User: The target is a probable nicotinate-nucleotide adenylyltransferase: MVVGLFGGSFNPPHAGHALVAEIALRRLGLDQLWWMVTPGNPLKSRSELASLEDRIAACERLVSDPRIKVTAFEKSLGISYTANTLAKVKAKNPHVRFIWIMGADNLKSFHRWQKWREIAETFPIAVIDRPGSTLSYLSSTMAQAFSQARIDEDDAGVLWKKKAPAWVFIHGPRSTLSSTALRNNHK

The starting design is a 65-residue minibinder: SELEEFKRIYEEYLKKIIEKHKNPEYRDLFESIYKNFVYSYKMGKYSFEQIVESLKIMANYLLSR

The two are predicted to dock like this:
């Protein structure tokens, strides 16, 4: 079984997040996607963070695909250490192949996450850009640190077979076709 | 029926998406979302009002991008 892990604070979640999840299901060969809502960063102001329960409910309203399961990090953790939660998820599911999924807007700051290198060493990573976006990925610390582990976007469907570290950047669709897409469509 | 009205709403937004975006991937994403909401409604997961609201949210996002 192949499962995508899509984590974040989602405060609030929006259609862009839901489209990242839909693109992941279409491109990565996933059986399920687990949409994981974090409790938040304990070092940040709490005045602007909706309750975990409200953020989960908001995510659930955006789910169309029955393969998407909205879940929460355990409240007892009390600390927003994604790597620790992911290690527990892997340990509890030894026969599942996991892919870590993030939106391209999170890529530039991924290196600021606690134990971010451990995530990259443990899970294949898919970075997915939203429809209409043109985010650059090559300047990020993660892309530079793991440049030798990047696979071609055309191989995204076999990312789940790769031993970490391995990662792919998936471009979102744009309103007009790229020059490469136009050449392919002329056949 | 409710599903007939849902289809009419879908087709109205689909025309707008196709008119705005030359790239067929926008249409393909929106069609997939529609089919999944139809399935979820038939399985009793969502009410009619919920699938209509959620489809409109997704359509308006695609039209903004």
């Amino acid at each position: 079984m192949v499962v995508g892990l899509f984590g974040g604070s989602f405060n609030p979640p929006h259609a862009g997040h839901a489209l990242v999840a839909e693109i992941a299901l279409r491109r990565l060969g996933l059986d399920q996607l687990w949409w994981m809502v974090t409790p938040g960063n304990p070092l940040k102001s709490r005045s602007e963070l909706a309750s975990l329960e409200d953020r989960i409910a908001a995510c659930e309203r955006l789910v169309s695909d029955p393969r998407i399961k909205v879940t929460a990090f355990e409240k007892s953790l009390g600390i927003s250490y994604t790597a620790n939660t992911l290690a527990k998820v892997k340990a509890k599911n030894p026969h599942v192949r996991f892919i870590w999924i993030m939106g391209a807007d999170n890529l530039k700051s991924f290196h600021r996450w606690q134990k971010w290198r451990e995530i990259a060493e443990t899970f294949p990573i898919a970075v997915i850009d939203r429809p209409g976006s043109t985010l650059s990925y090559l300047s990020s610390t993660m892309a530079q640190a793991f440049s030798q582990a990047r696979i071609d976007e055309d191989d995204a469907g076999v990312l789940w077979k790769k031993k970490a570290p391995a990662w792919v950047f998936i471009h979102g669709p744009r309103s007009t076709l790229s020059s490469t897409a136009l050449r392919n469509n002329h056949k | 029926s409710e599903l007939e009205e849902f289809k009419r709403i879908y087709e109205e937004y689909l025309k707008k998406i196709i008119e705005k975006h030359k790239n067929p991937e926008y249409r393909d994403l929106f069609e997939s979302i529609y089919k999944n909401f139809v399935y979820s409604y038939k399985m009793g997961k969502y009410s009619f009002e919920q699938i209509v609201e959620s489809l409109k949210i997704m359509a308006n996002y695609l039209l903004s991008r």

How does it sit?

Advisor: Its second and third helices lie against the target, with binder Met58, Tyr61 and Leu62 gathered around target Leu19. The loop after its first helix runs along target Arg174 to Leu177. All structures and outcomes here are computed, with nothing measured in a lab. Each step is compared with the baseline, the best design so far.

User: Binder His21 hydrogen-bonds to target Ser175. Is the His21→Ser variant a poorer binder?

Advisor: Yes, it is predicted to be poorer. Serine still touches Ser175 but loses the hydrogen bond, as do the backbones of binder Lys20, Lys22 and Asn23. Histidine may help position this loop.

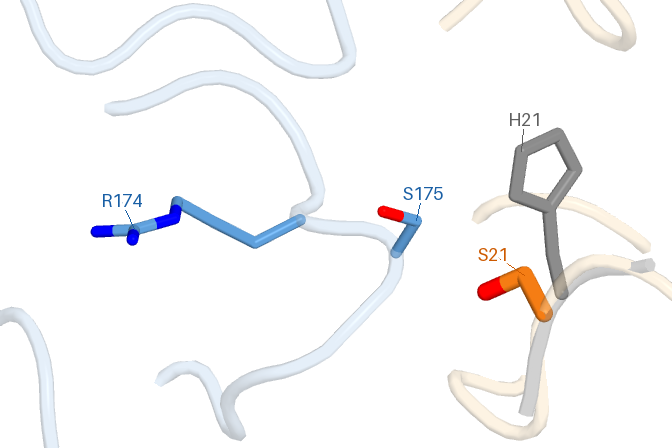
His21→Ser near target Arg174 and Ser175, with the old side chain gray, the new one orange and target residues blue. These views use one predicted model apiece and draw its polar contacts as dashes; the description keeps to bonds found in a majority of the models.

User: Binder Met58 and Tyr61 cover target Ala15 and Leu19. Would Met58→Phe/Tyr61→Thr make a stronger or weaker candidate?

Advisor: Far weaker, the prediction suggests. No reliable placement emerges. Phenylalanine may crowd this hydrophobic patch, or threonine may leave it uncovered, but their effects cannot be separated.

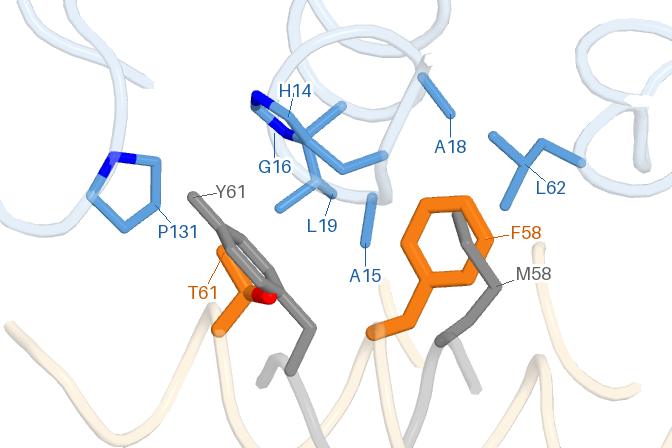
Met58→Phe/Tyr61→Thr with target Ala15, Gly16, Ala18 and Leu19.

User: Binder Pro24 only grazes target Leu177. Does Pro24→Met bring stronger binding?

Advisor: No, predicted binding weakens greatly, and the binder's position becomes uncertain. So faint a contact hardly explains that; proline may instead shape the start of helix 2.

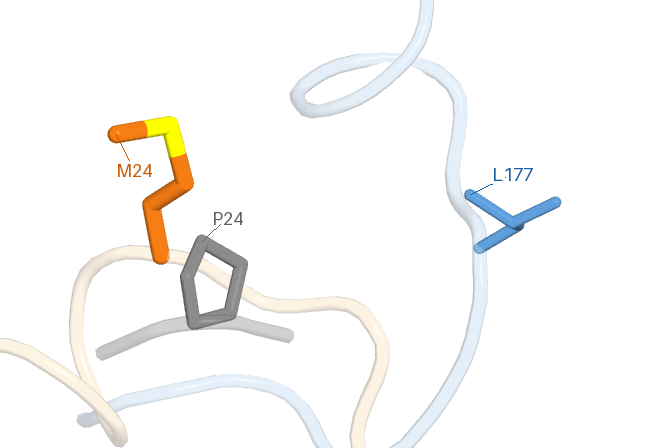
Pro24→Met beside target Leu177.

User: Binder Asp28 brushes target Arg26. Would Asp28→Pro hurt how the binder sticks?

Advisor: Yes, it's predicted to hurt. The backbone here gains a hydrogen bond to Arg26, but the binder's loop trades backbone bonds with target Ser175 for bonds with Thr176. Proline lacks an amide hydrogen and probably distorts helix 2.

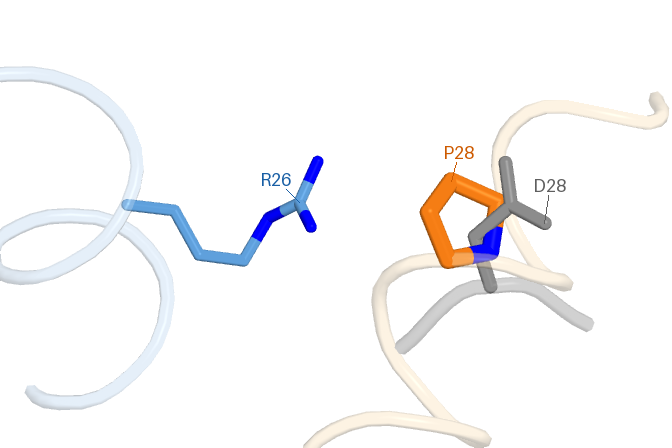
Asp28→Pro beside target Arg26.

User: Binder Arg65, at the chain's end, touches target Pro131 and hydrogen-bonds to its backbone. Could Arg65→Gln weaken the interaction?

Advisor: Unlikely; it is expected to strengthen it, and Gln65 enters the baseline. Glutamine still rests against Pro131, without the hydrogen bond. A shorter, neutral side chain may suit this edge, though the contacts don't explain the gain.

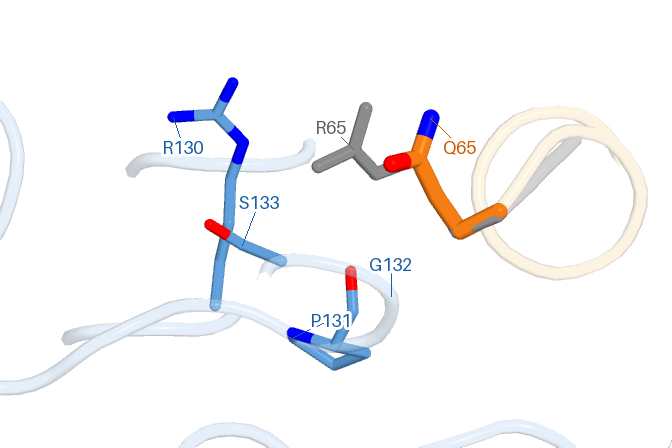
Arg65→Gln near target Arg130, Pro131 and Gly132.

User: Binder Pro24 now has no lasting target contact. What consequence does Pro24→Ile have?

Advisor: Modelled binding becomes much weaker. Isoleucine finds no partner either, and binder Lys22 and Asn23 lose their backbone bonds to target Ser175. Both replacements fit the idea that proline's rigid ring sets up the neighboring loop.

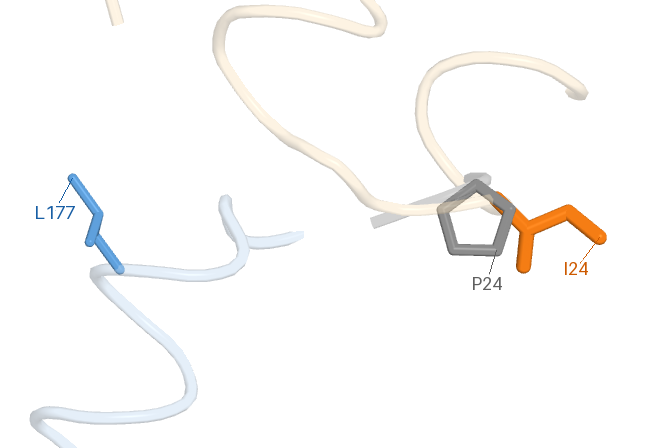
Pro24→Ile with target Leu177.

User: Binder Asn23 hydrogen-bonds to the backbone of target Arg174 and Ser175 and touches Leu177, while binder Tyr39 leans on target Pro66. Is Asn23→Asp/Tyr39→Ala a poorer binder than the baseline?

Advisor: Yes, far poorer in the prediction. Asp23 keeps the Arg174 bond and meets target Pro173, but the loop loses bonds to Ser175, and Ala39 no longer reaches Pro66. Either loss could matter.

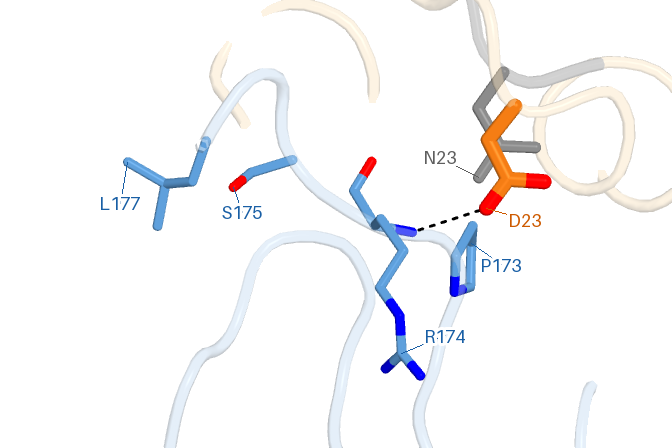
Asn23→Asp with target Pro173, Arg174, Ser175 and Leu177.

User: Would Asn23→Asp alone, starting from those same loop contacts, be stronger or weaker?

Advisor: Weaker, as modelled. Aspartate again meets target Pro173 and Arg174, and the lost Ser175 bonds may explain the cost. The drop is smaller than with both mutations, suggesting that binder Tyr39 contributes.

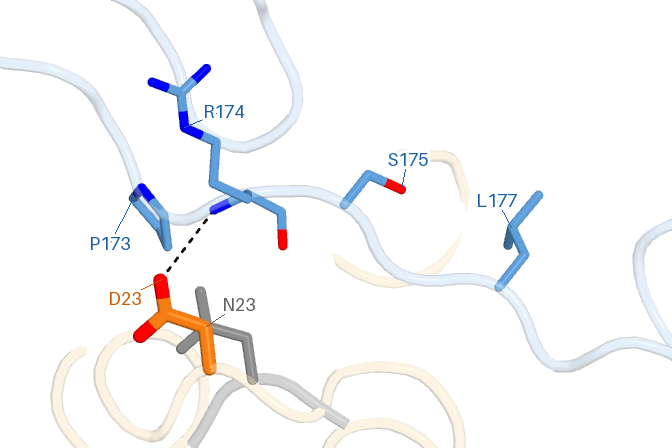
Asn23→Asp near target Pro173, Arg174 and Ser175.

User: Binder Leu62 touches target Leu19 and Pro131, while Asn23 holds the target's backbone. Does Asn23→Met/Leu62→Tyr bring stronger binding?

Advisor: No, computed binding weakens sharply, leaving no dependable arrangement to inspect. Methionine lacks asparagine's polar amide, and tyrosine may be too bulky, but neither can be blamed individually.

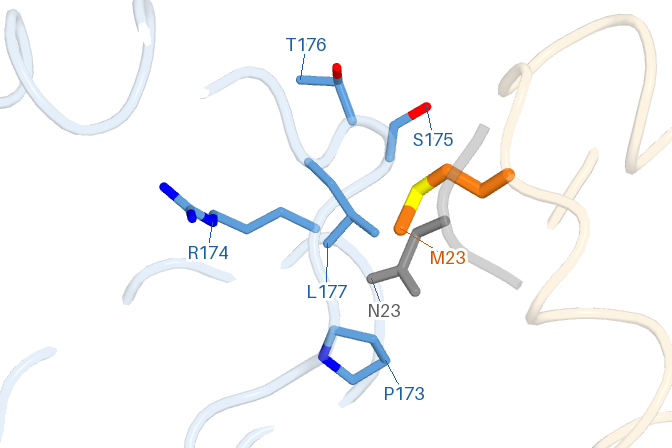
Asn23→Met, with the variant laid onto the earlier design's pose, beside target Pro173 to Leu177.

User: Binder Ile33 lies against target Glu22. Would Ile33→Ser hurt?

Advisor: Yes, it's predicted to hurt badly, and where the binder sits becomes unclear. Even glutamate offers a nonpolar stem, which isoleucine probably covers better than small, polar serine.

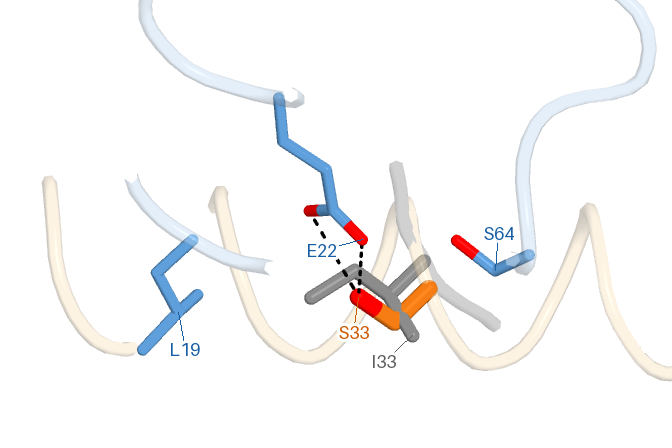
Ile33→Ser with target Leu19, Glu22 and Ser64.

User: Binder Glu25 rests on target Pro173. Could Glu25→Leu weaken the interaction?

Advisor: Yes, a large weakening is expected, with no trustworthy geometry. The old contact doesn't explain why, although glutamate often stabilizes a helix's first turn and tolerates water better than leucine.

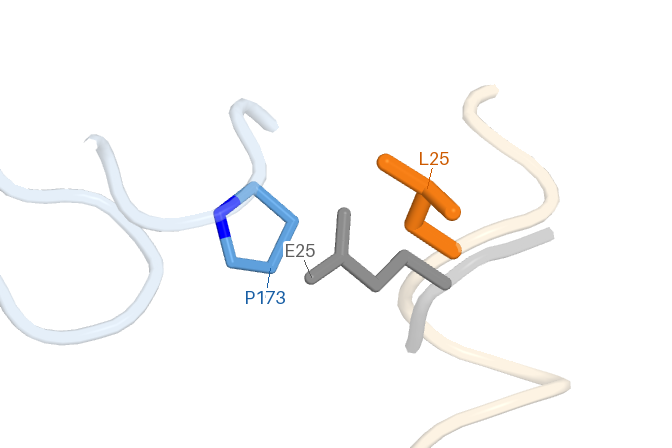
Glu25→Leu beside target Pro173.

User: Binder His21 still bonds to target Ser175. What does His21→Tyr do to binding?

Advisor: Predicted binding becomes much weaker. Tyrosine lies against target Arg174 instead, and the loop loses hydrogen bonds to both Arg174 and Ser175. With smaller and larger replacements both faring worse, histidine's particular shape and bonding seem to matter here.

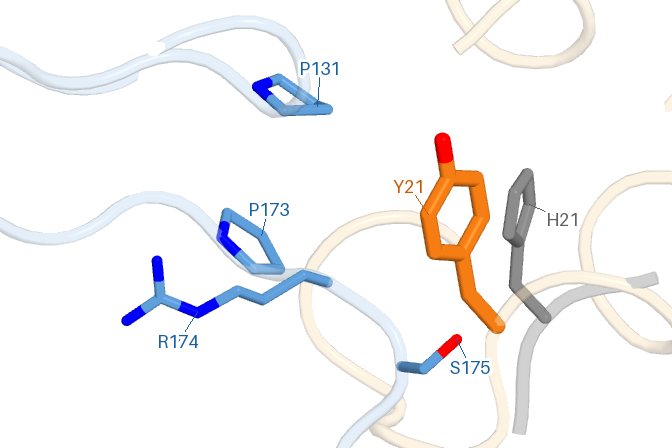
His21→Tyr near target Pro173, Arg174 and Ser175.

User: Binder Phe37 contacts target Val63 and Ser64, and binder Tyr46 hydrogen-bonds to the backbone of target Glu60 and Val63. Is Phe37→Ala/Tyr46→Lys a poorer binder?

Advisor: No, it is predicted to be better, and both mutations join the baseline. Lys46 keeps those backbone bonds, Ala37 just skims Ser64, and binder Ile57 reaches target Leu62. Shedding aromatic bulk may let helix 3 settle closer, though neither mutation earns separate credit. The gain comes despite binder Lys45 nearing the like charge of target Lys69, and despite lost bonds to target Ser175 and Gly132.

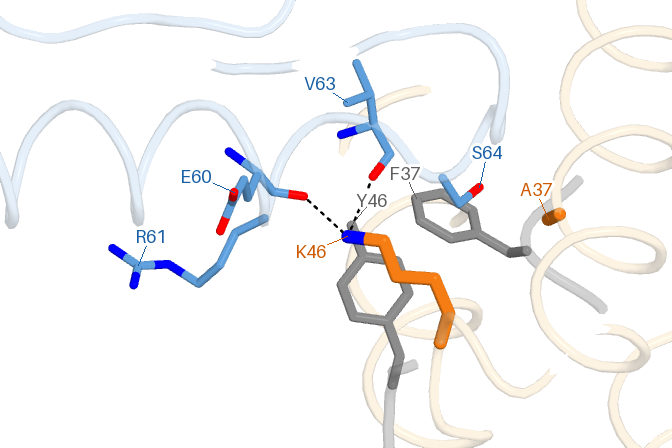
Phe37→Ala/Tyr46→Lys with target Glu60, Arg61, Val63 and Ser64.

User: In this baseline, binder Asn23 only grazes target Pro173 and Arg174. Would Asn23→Asp make a stronger or weaker candidate here?

Advisor: Far stronger, by the prediction, so it is carried forward. Asp23 hydrogen-bonds to the backbone of Arg174. Binder Glu53 gains contact with target Arg61, and binder Ser54 with target Leu62 and Val63, while binder Met58 leaves target Ala15. Earlier, this mutation cost backbone bonds to Ser175. Those are already gone, so aspartate plausibly adds an anchor with little left to disrupt.

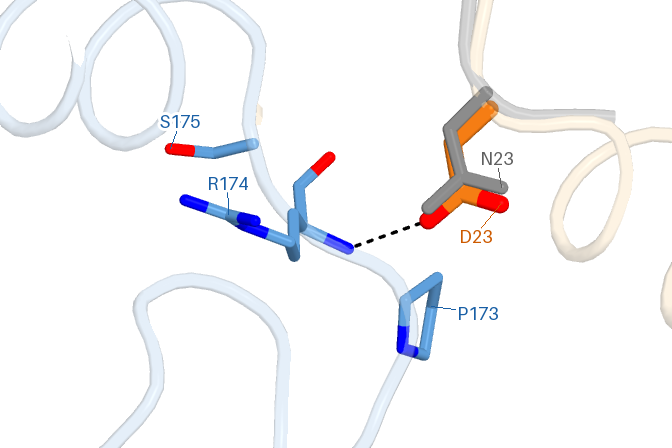
Asn23→Asp beside target Pro173, Arg174 and Ser175.

User: Binder Asp28 lightly touches target Arg26. Does Asp28→Glu bring stronger binding?

Advisor: No; predicted binding roughly matches the baseline, so Asp28 stays. Glutamate forms a salt bridge and a backbone hydrogen bond with Arg26, but competition from water may offset their benefit.

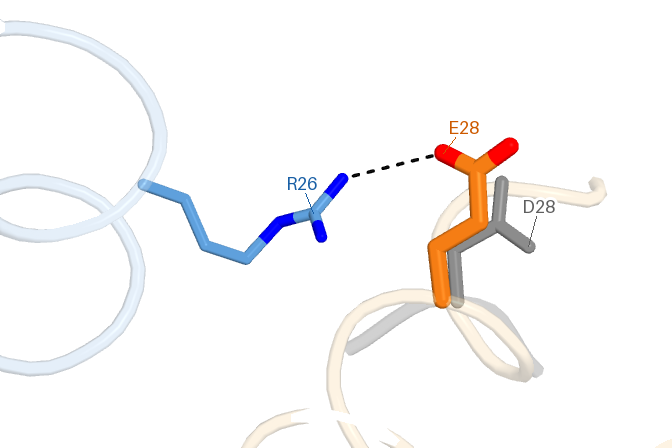
Asp28→Glu beside target Arg26.

User: Which design ranks highest overall?

Advisor: The one carrying Asn23→Asp/Phe37→Ala/Tyr46→Lys/Arg65→Gln, predicted to bind far better than the start, with a confidently modelled interface: SELEEFKRIYEEYLKKIIEKHKDPEYRDLFESIYKNAVYSYKMGKKSFEQIVESLKIMANYLLSQ

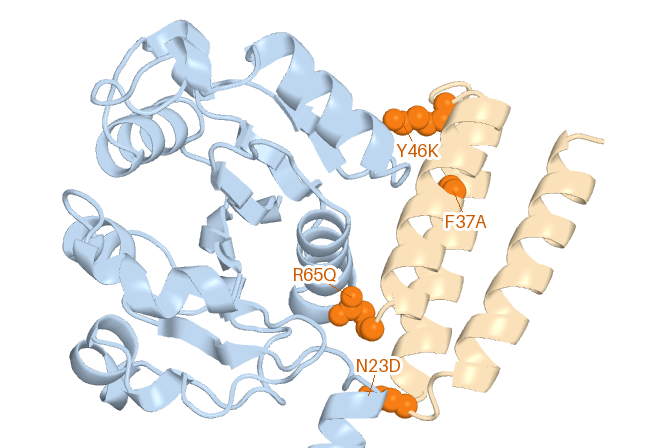
The whole final complex, with the target pale blue, the binder pale orange and side chains that differ from the start as orange spheres.

User: What does this target want from a binder?

Advisor: The predictions favor a hydrophobic center: binder Met58, Tyr61 and Leu62 around target Leu19, with binder Leu29 and Ile33 against target Ile23 and Glu22 respectively. Aromatic rings cover the target's prolines, Tyr26 on Pro131 and Pro173, and Tyr39 on Pro66.

At the edges, they favor neutral Gln65 and polar side chains that bond to the target's backbone: Lys46, accompanied by small Ala37, and Asp23, which helps only with that pair in place.

They also favor keeping binder His21, Pro24 and Glu25, and avoiding proline at 28, a small polar residue at 33, and the paired replacement of Met58 and Tyr61 with phenylalanine and threonine.